# Designing a minibinder against a Chloroflexota GYD domain-containing protein

The starting design was a helical minibinder of 92 residues, set with its second and third helices against a GYD domain-containing protein from a Chloroflexota bacterium. All structures and effects on binding described here were computed, and none was measured.

Target sequence: MATYILRISTTSRGRRMILDDPNVILNTEDEMNITDARIIGLYAVLGDIDFVAILDADDNAAAARFALELGVRAGLRTTTLPAIPIGRLEDRSSHEPQGQSAYTVIGSGAGGGAGAS

Starting binder: SEEEEEEELEELMEGLSEEQRKIIRVFYNTILVTFESYRLARELLKEEGGKLSKEEKKVTRELIEDYKEDLEDYKKKNPQFKKLYEKFYSEQ

Predicted complex (target, then binder):
């Protein structure tokens, strides 16, 4: 089991389905009868996407199959993001500003170790 | 099949801290799951398209384009996963 975050946007069809039945995402999950992936949290948000789901799945293939079938059935556009716990940084003796060190390597395209400490 | 990509990942992580290794693995796995999602959506449309409604085909095509766009963006931002991208583009 691994944790994934689904970023979910509605299509016009998906929005109408949700307006008709606010539980349609979870009802669709029930109808899918998938046993190797399951939504463990679902959040409505206000922004450039409409929902965030927390998904437990056996592996990448299970997560991808789940997200695809959910999107096709419920009219949702999804992005599947593997998630791992980073936790809090326990050692803050570095000379970097508080709370920035863990994320300085994100987005670097080359030479991984530069700028990290 | 996965051996070359795994070896590339281990080489990329050489000399990195444990925290940096976790972050690199998230990037690697994001590319993998997106690649799998793209492949599955294309196969669904190709092999089961006749069973999909008009609306279901439409969202499936949109997903295919979304995944393709994501993979191109990931490649721009993270060109270090060369073997992984080579595998993906050789299988199109």
């Amino acid at each position: 089991m691994a944790t994934y975050i689904l970023r979910i946007s509605t299509t016009s069809r998906g929005r109408r389905m949700i307006l008709d039945d606010p539980n349609v995402i979870l009802n669709t999950e029930d109808e899918m009868n998938i046993t190797d992936a399951r939504i463990i949290g679902l959040y409505a948000v206000l922004g450039d996407i409409d929902f965030v789901a927390i998904l437990d799945a056996d592996d990448n293939a299970a997560a991808a199959r789940f997200a695809l079938e959910l999107g096709v059935r419920a009219g949702l556009r999804t992005t599947t993001l593997p998630a791992i716990p980073i936790g809090r940084l326990e050692d803050r003796s570095s000379h970097e500003p508080q709370g920035q060190s863990a994320y300085t390597v994100i987005g670097s395209g080359a030479g991984g170790g530069a700028g990290a400490s | 099949s996965e051996e070359e990509e795994e070896e590339e990942l281990e080489e990329l992580m050489e000399g990195l801290s444990e925290e940096q290794r976790k972050i690199i693995r998230v990037f690697y796995n994001t590319i993998l799951v997106t690649f799998e999602s793209y492949r599955l959506a294309r196969e669904l449309l190709k092999e089961e398209g006749g069973k999909l409604s008009k609306e279901e085909k439409k969202v499936t095509r949109e997903l295919i384009e979304d995944y393709k766009e994501d993979l191109e963006d990931y490649k721009k931002k993270n060109p270090q996963f060369k073997k992984l991208y080579e595998k993906f583009y050789s299988e199109q």

Binder helix 2 made most of the interface. At one end, K22 and V26 lay against target I84, I23 against target A102 and V105, and F27 against target I106. In the middle, binder N29, T30 and V33 gathered around target P82. Further along, binder E36, L40, A41 and L44 followed the target helix bearing A61, A64, R65 and L68.

From helix 3, E55 met target R13, while E56 and V59 rested on target V72. Binder L63 lay against target R77, which also formed a salt bridge with binder D66.

Each step made a substitution in the binder and was compared with the baseline, the best design up to that point.

## Step 1: Q80F

Q80F weakened the modelled interaction and was dropped. The glutamine, in a binder loop, had only grazed target G109, and phenylalanine found no lasting contact. So small a change in contacts did not explain the loss, though an aromatic ring with nothing to cover may suit a loop poorly.

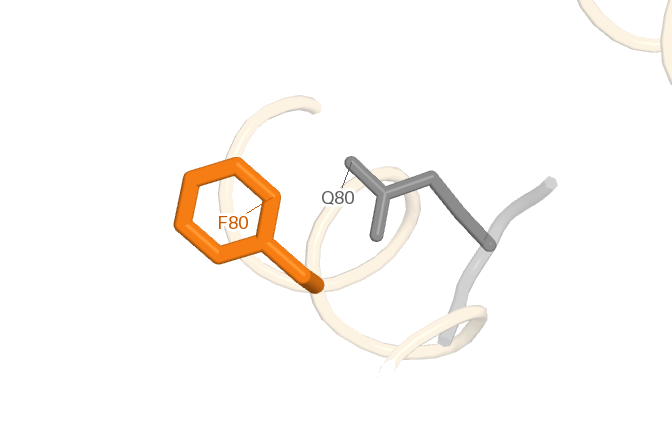
Q80F, with no target residue near enough to draw; close-ups show the old side chain in gray, the new one in orange and any target residues in blue. Dashes in these pictures mark polar contacts in a single prediction; only those that persist from model to model count as bonds in the text.

## Step 2: Y85F

With Y85F in helix 4, the modelled interaction stayed about the same. Neither ring engaged the target steadily, so the tyrosine hydroxyl had no apparent role at the interface. The baseline kept Y85.

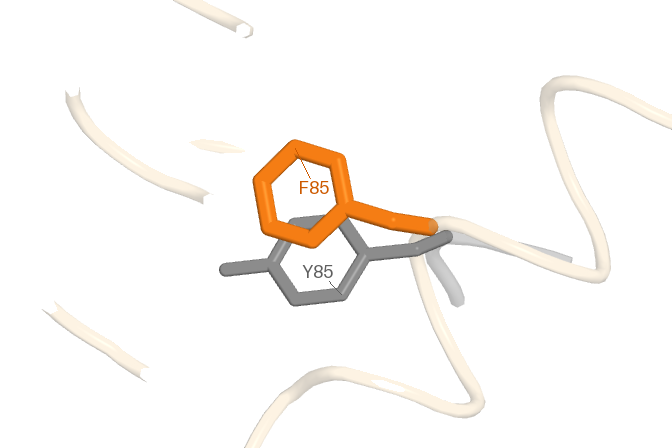
Y85F, with no target residue close enough to be shown.

## Step 3: L63M

L63M made the modelled interaction stronger and became the baseline. Leucine at this helix 3 position had rested against target R77. Methionine kept that contact and also reached target L68 and G71, and the binder shifted its pose.

Methionine is longer than leucine, unbranched and flexible. That probably let it span the space between the target's helix and strand and settle close to G71, where the lack of a side chain leaves room for a neighbour.

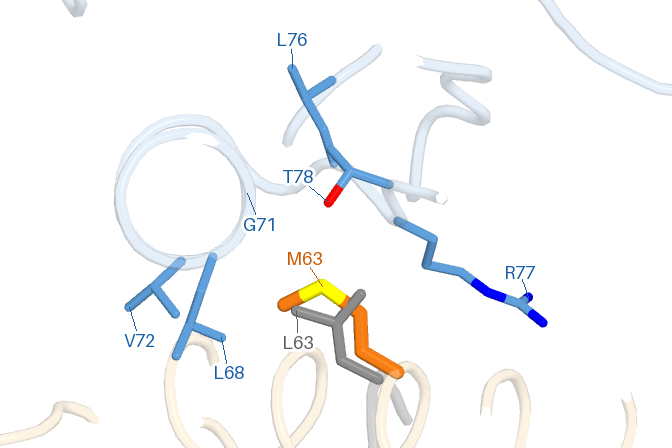
L63M among target L68, G71, V72, L76, R77 and T78.

## Step 4: E56F

The modelled interaction became much weaker with E56F, which was rejected. The helix 3 glutamate had lain against target V72, but with phenylalanine the binder could not be placed reliably. Although valine might seem a natural partner for a hydrophobic ring, this spot may have needed a slimmer or charged side chain.

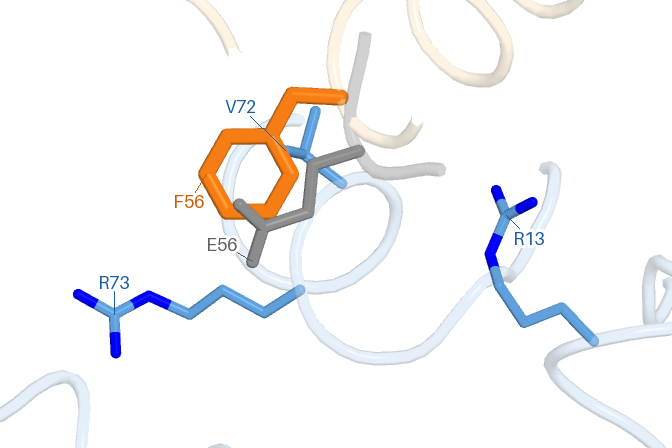
E56F beside target R13, V72 and R73.

## Step 5: E62D

E62D left the modelled interaction essentially unchanged. In the baseline's pose, this helix 3 glutamate leaned on target R77, and the shorter aspartate did likewise. Either acid seemed to suit the arginine, and E62 stayed.

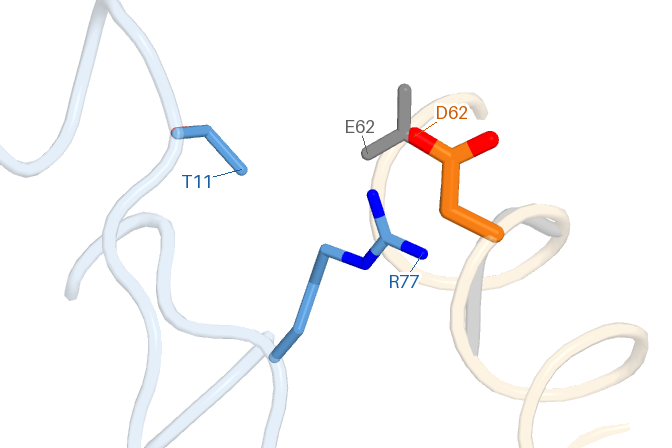
E62D with target T11 and R77.

## Step 6: L40M

L40M made no appreciable difference to the modelled interaction and was not adopted. Leucine in helix 2 covered target A64 and R65, and methionine extended the contact to A61. The extra reach brought no benefit, perhaps because leucine already covered the useful part of this surface.

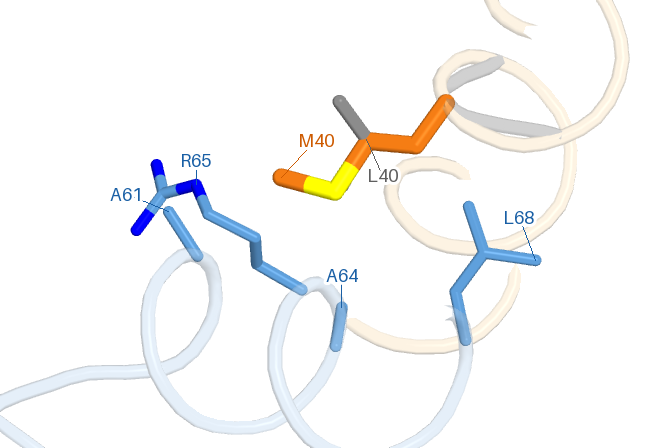
L40M against target A61, A64, R65 and L68, with the old binder overlaid on the new pose.

## Step 7: V59N

V59N gave a weaker modelled interaction, so the valine stayed. In the baseline, this helix 3 residue sat against target T11. Asparagine instead touched target G75 and hydrogen-bonded to the backbone of target L76. Elsewhere, binder M63 picked up target V72, while binder E62 lost target R77.

The new hydrogen bond apparently did not make up for the lost packing. An amide must shed water to enter an interface, so such a bond is not always a net gain.

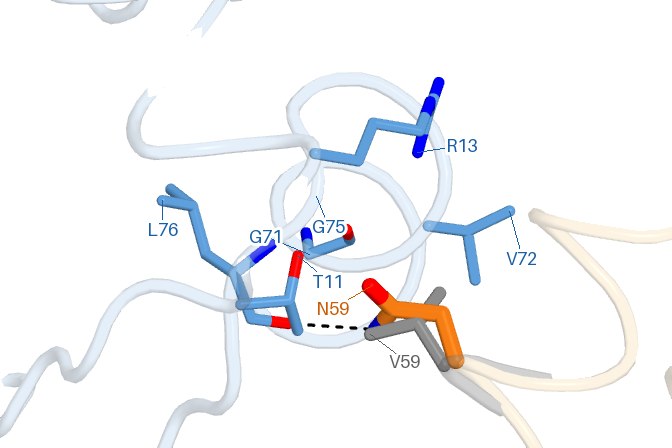
V59N near target T11, G75 and L76, with the old binder overlaid on the new pose.

## Step 8: M63Y

M63Y greatly weakened the modelled interaction and was discarded. Methionine had fitted against target L68, G71 and R77, whereas tyrosine yielded no trustworthy binding arrangement. A site that accepted leucine and preferred methionine probably lacked room for a broad, rigid ring.

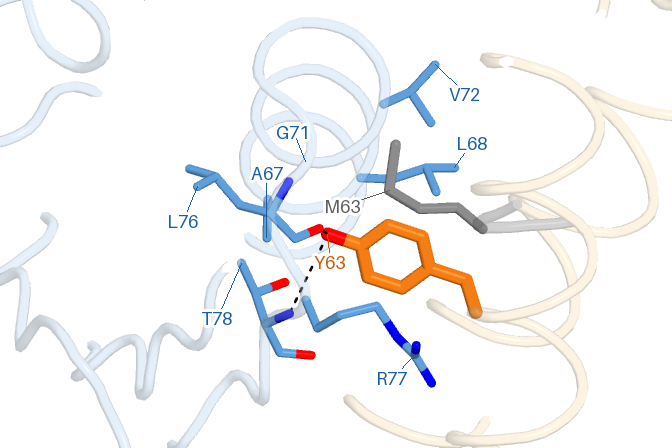
M63Y among target A67, L68, G71, V72, L76, R77 and T78.

## Step 9: D70N

After D70N, the modelled interaction was much as before. Aspartate and asparagine at this helix 3 position both just brushed target T79, suggesting that the negative charge mattered little here. The baseline retained D70.

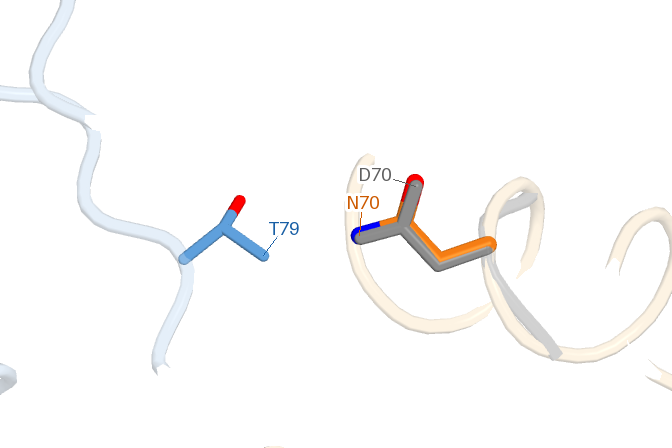
D70N next to target T79, with the old binder overlaid on the new pose.

## Step 10: V26N

V26N strengthened the modelled interaction and was carried forward alongside L63M. Valine in helix 2 had rested on target I84. Asparagine preserved that contact and added a hydrogen bond to the backbone of target P82. The pose shifted, and binder K22 came away from I84.

Proline has no backbone NH, so its carbonyl oxygen was the available partner for the asparagine amide. Unlike the asparagine at position 59, this one gained a bond while keeping the position's original packing partner, which may account for the different outcome.

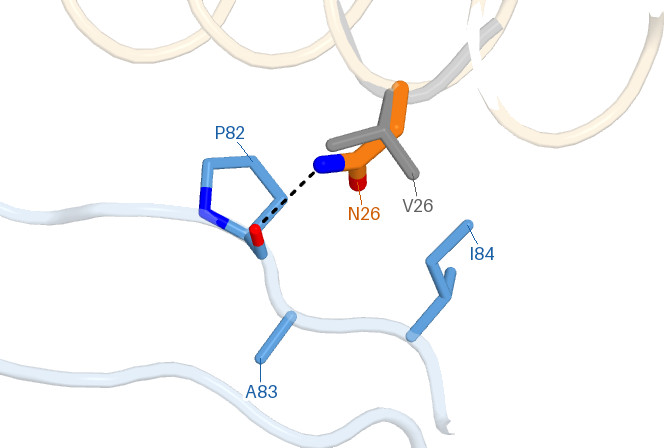
V26N beside target P82, A83 and I84, with the old binder overlaid on the new pose.

## Step 11: E48R

Reversing a charge in helix 2 with E48R had no real effect on the modelled interaction. Neither side chain made a persistent contact with the target, and the glutamate was kept.

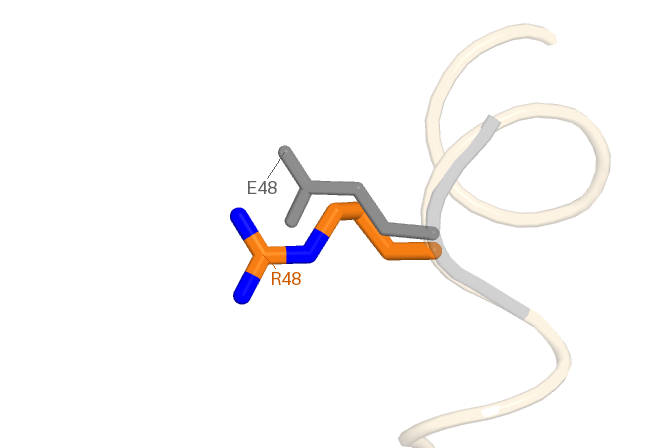
E48R, with no target residue within drawing range.

## Step 12: K51E

The modelled interaction held level with K51E, a charge reversal in the opposite direction. This helix 2 position also had no stable target partner before or after, and the lysine remained.

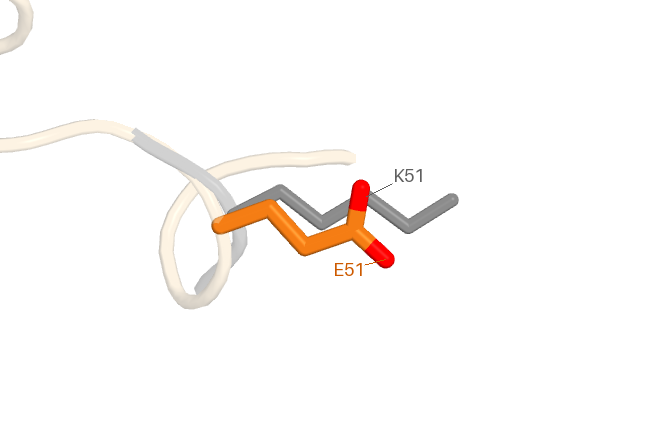
K51E, with no target residue near enough to appear.

## Step 13: N26A

N26A made the modelled interaction weaker, and the baseline kept its asparagine. Alanine still touched target I84 but could not hydrogen-bond to the backbone of target P82. Since valine and alanine both contacted I84 and both fell short of asparagine, the hydrogen bond was the likeliest source of the advantage.

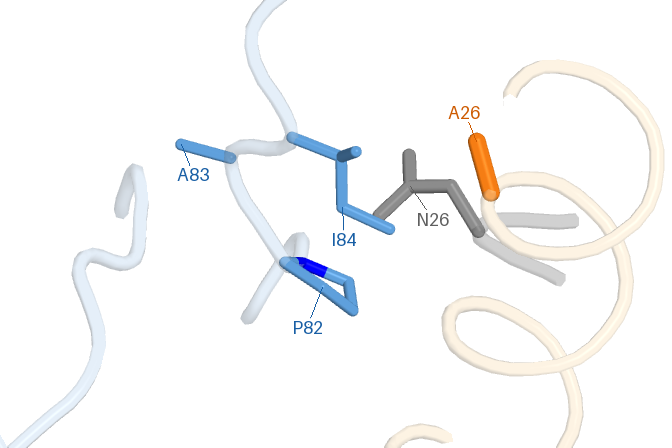
N26A beside target P82, A83 and I84.

## Step 14: L32K

L32K hardly altered the modelled interaction and was set aside. The helix 2 leucine had only skimmed target N60, and lysine made no lasting contact. That marginal touch appeared dispensable.

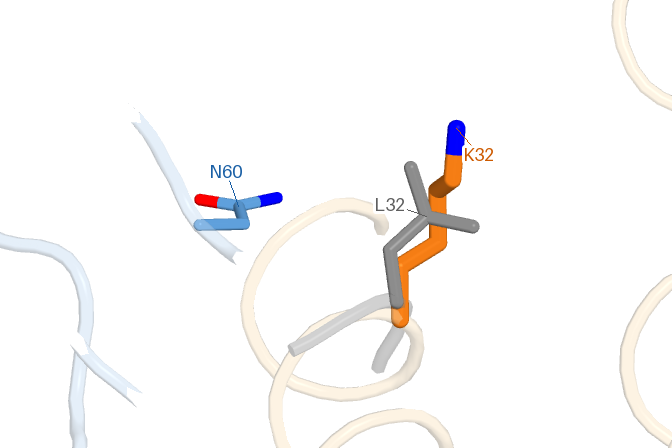
L32K near target N60.

## Step 15: E19V

With E19V, early in helix 2, the modelled interaction was neither stronger nor weaker to any clear degree. Valine engaged the target no more steadily than glutamate had, so its hydrophobic surface went unused. E19 was retained.

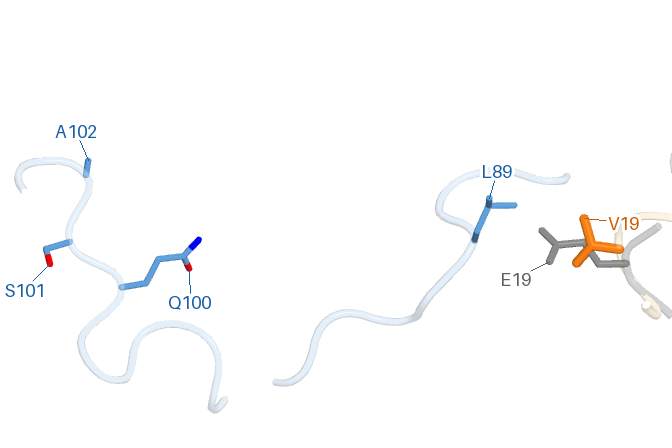
E19V with target L89, Q100, S101 and A102.

## Step 16: L12A

Trimming a helix 1 side chain with L12A left the modelled interaction about where it was. Neither leucine nor alanine had a consistent target contact, and the substitution was not kept.

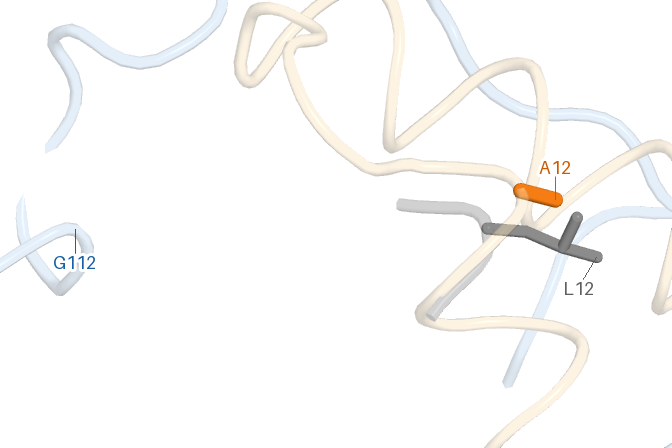
L12A with target G112.

## Step 17: L32M

L32M produced no meaningful change in the modelled interaction. Methionine grazed target N60 just as leucine had. Together with the lysine result, this marked position 32 as a tolerant site on the rim of the interface, and the leucine stayed.

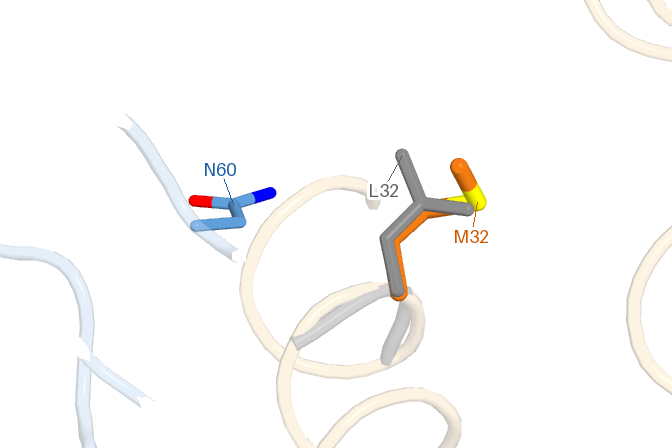
L32M near target N60.

## Step 18: L40M

L40M, now made on the baseline carrying N26, again left the modelled interaction about the same. As before, methionine added target A61 to the contacts with A64 and R65, with no evident gain. The baseline kept L40.

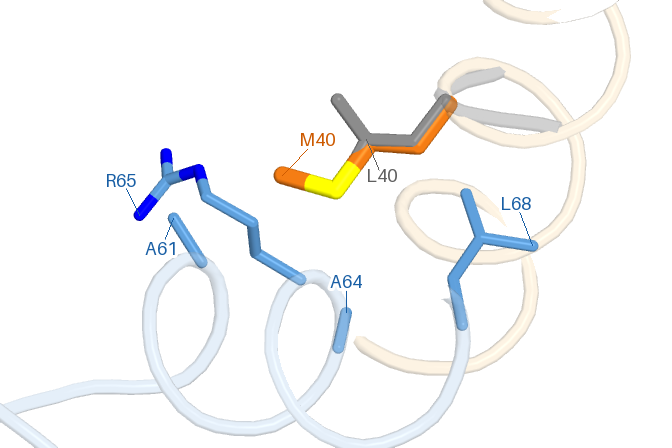
L40M against target A61, A64, R65 and L68.

## Step 19: A41V

The modelled interaction grew weaker with A41V, which was not taken forward. Both alanine and valine at this helix 2 position touched target L68, but with valine present, binder M63 lost its contacts with target L68 and G71. The branched side chain probably crowded the area and kept the methionine from seating, a cost that appeared on the neighbouring helix.

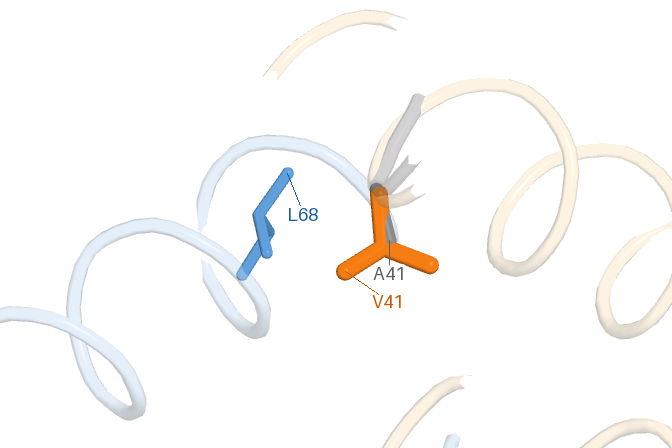
A41V against target L68.

## The final design

The best design carried V26N/L63M. Its modelled interaction was much stronger than that of the starting design, and its interface was predicted with confidence.

Final binder: SEEEEEEELEELMEGLSEEQRKIIRNFYNTILVTFESYRLARELLKEEGGKLSKEEKKVTREMIEDYKEDLEDYKKKNPQFKKLYEKFYSEQ

Some unchanged binder residues also made contacts absent at the start. N29 hydrogen-bonded to target N60, Y67 hydrogen-bonded to the backbone of target T78, and E55 formed a salt bridge with target R13. Binder I23 now lay against target I86 and A102, and F27 reached target A110 as well as I106.

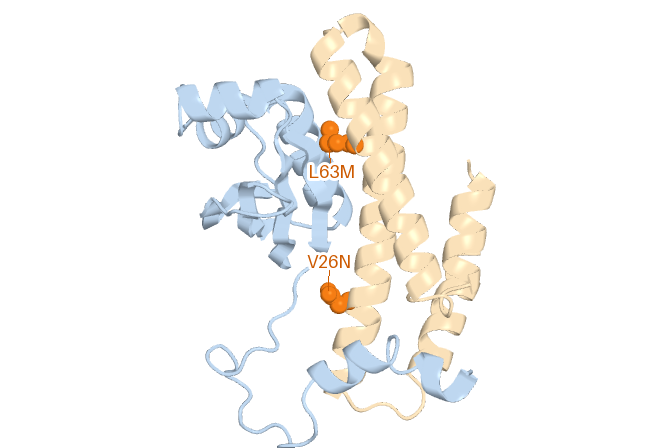
The final complex, with the target in pale blue, the binder in pale orange and the side chains that differ from the start as orange spheres.

## What this target wants from a binder

The predictions favored a slender, flexible hydrophobic side chain at binder position 63, with methionine lying across target L68, G71 and R77. At position 26 they favored asparagine, which could bond to the backbone of target P82 while staying against I84. Small alanine was preferred to valine at 41, and nonpolar valine to asparagine at 59.

The rest of the modelled interface rested on hydrophobic binder residues I23, F27, V33, L40 and L44, with N29 and T30 at target P82, E36 on target A61 and A64, and Y67 at the target's strand. Acidic E55, E62 and D66 faced target R13 and R77. Of these positions, only 40 and 62 were varied, accepting methionine and aspartate respectively.

The predictions argued most strongly against tyrosine at binder position 63 and phenylalanine at 56. They also disfavored phenylalanine at loop position 80, added bulk at 41, and a hydrogen bond at 59 gained at the expense of packing. The substitutions tried at 12, 19, 32, 48, 51, 70 and 85, all with little or no target contact, offered no predicted gain in binding.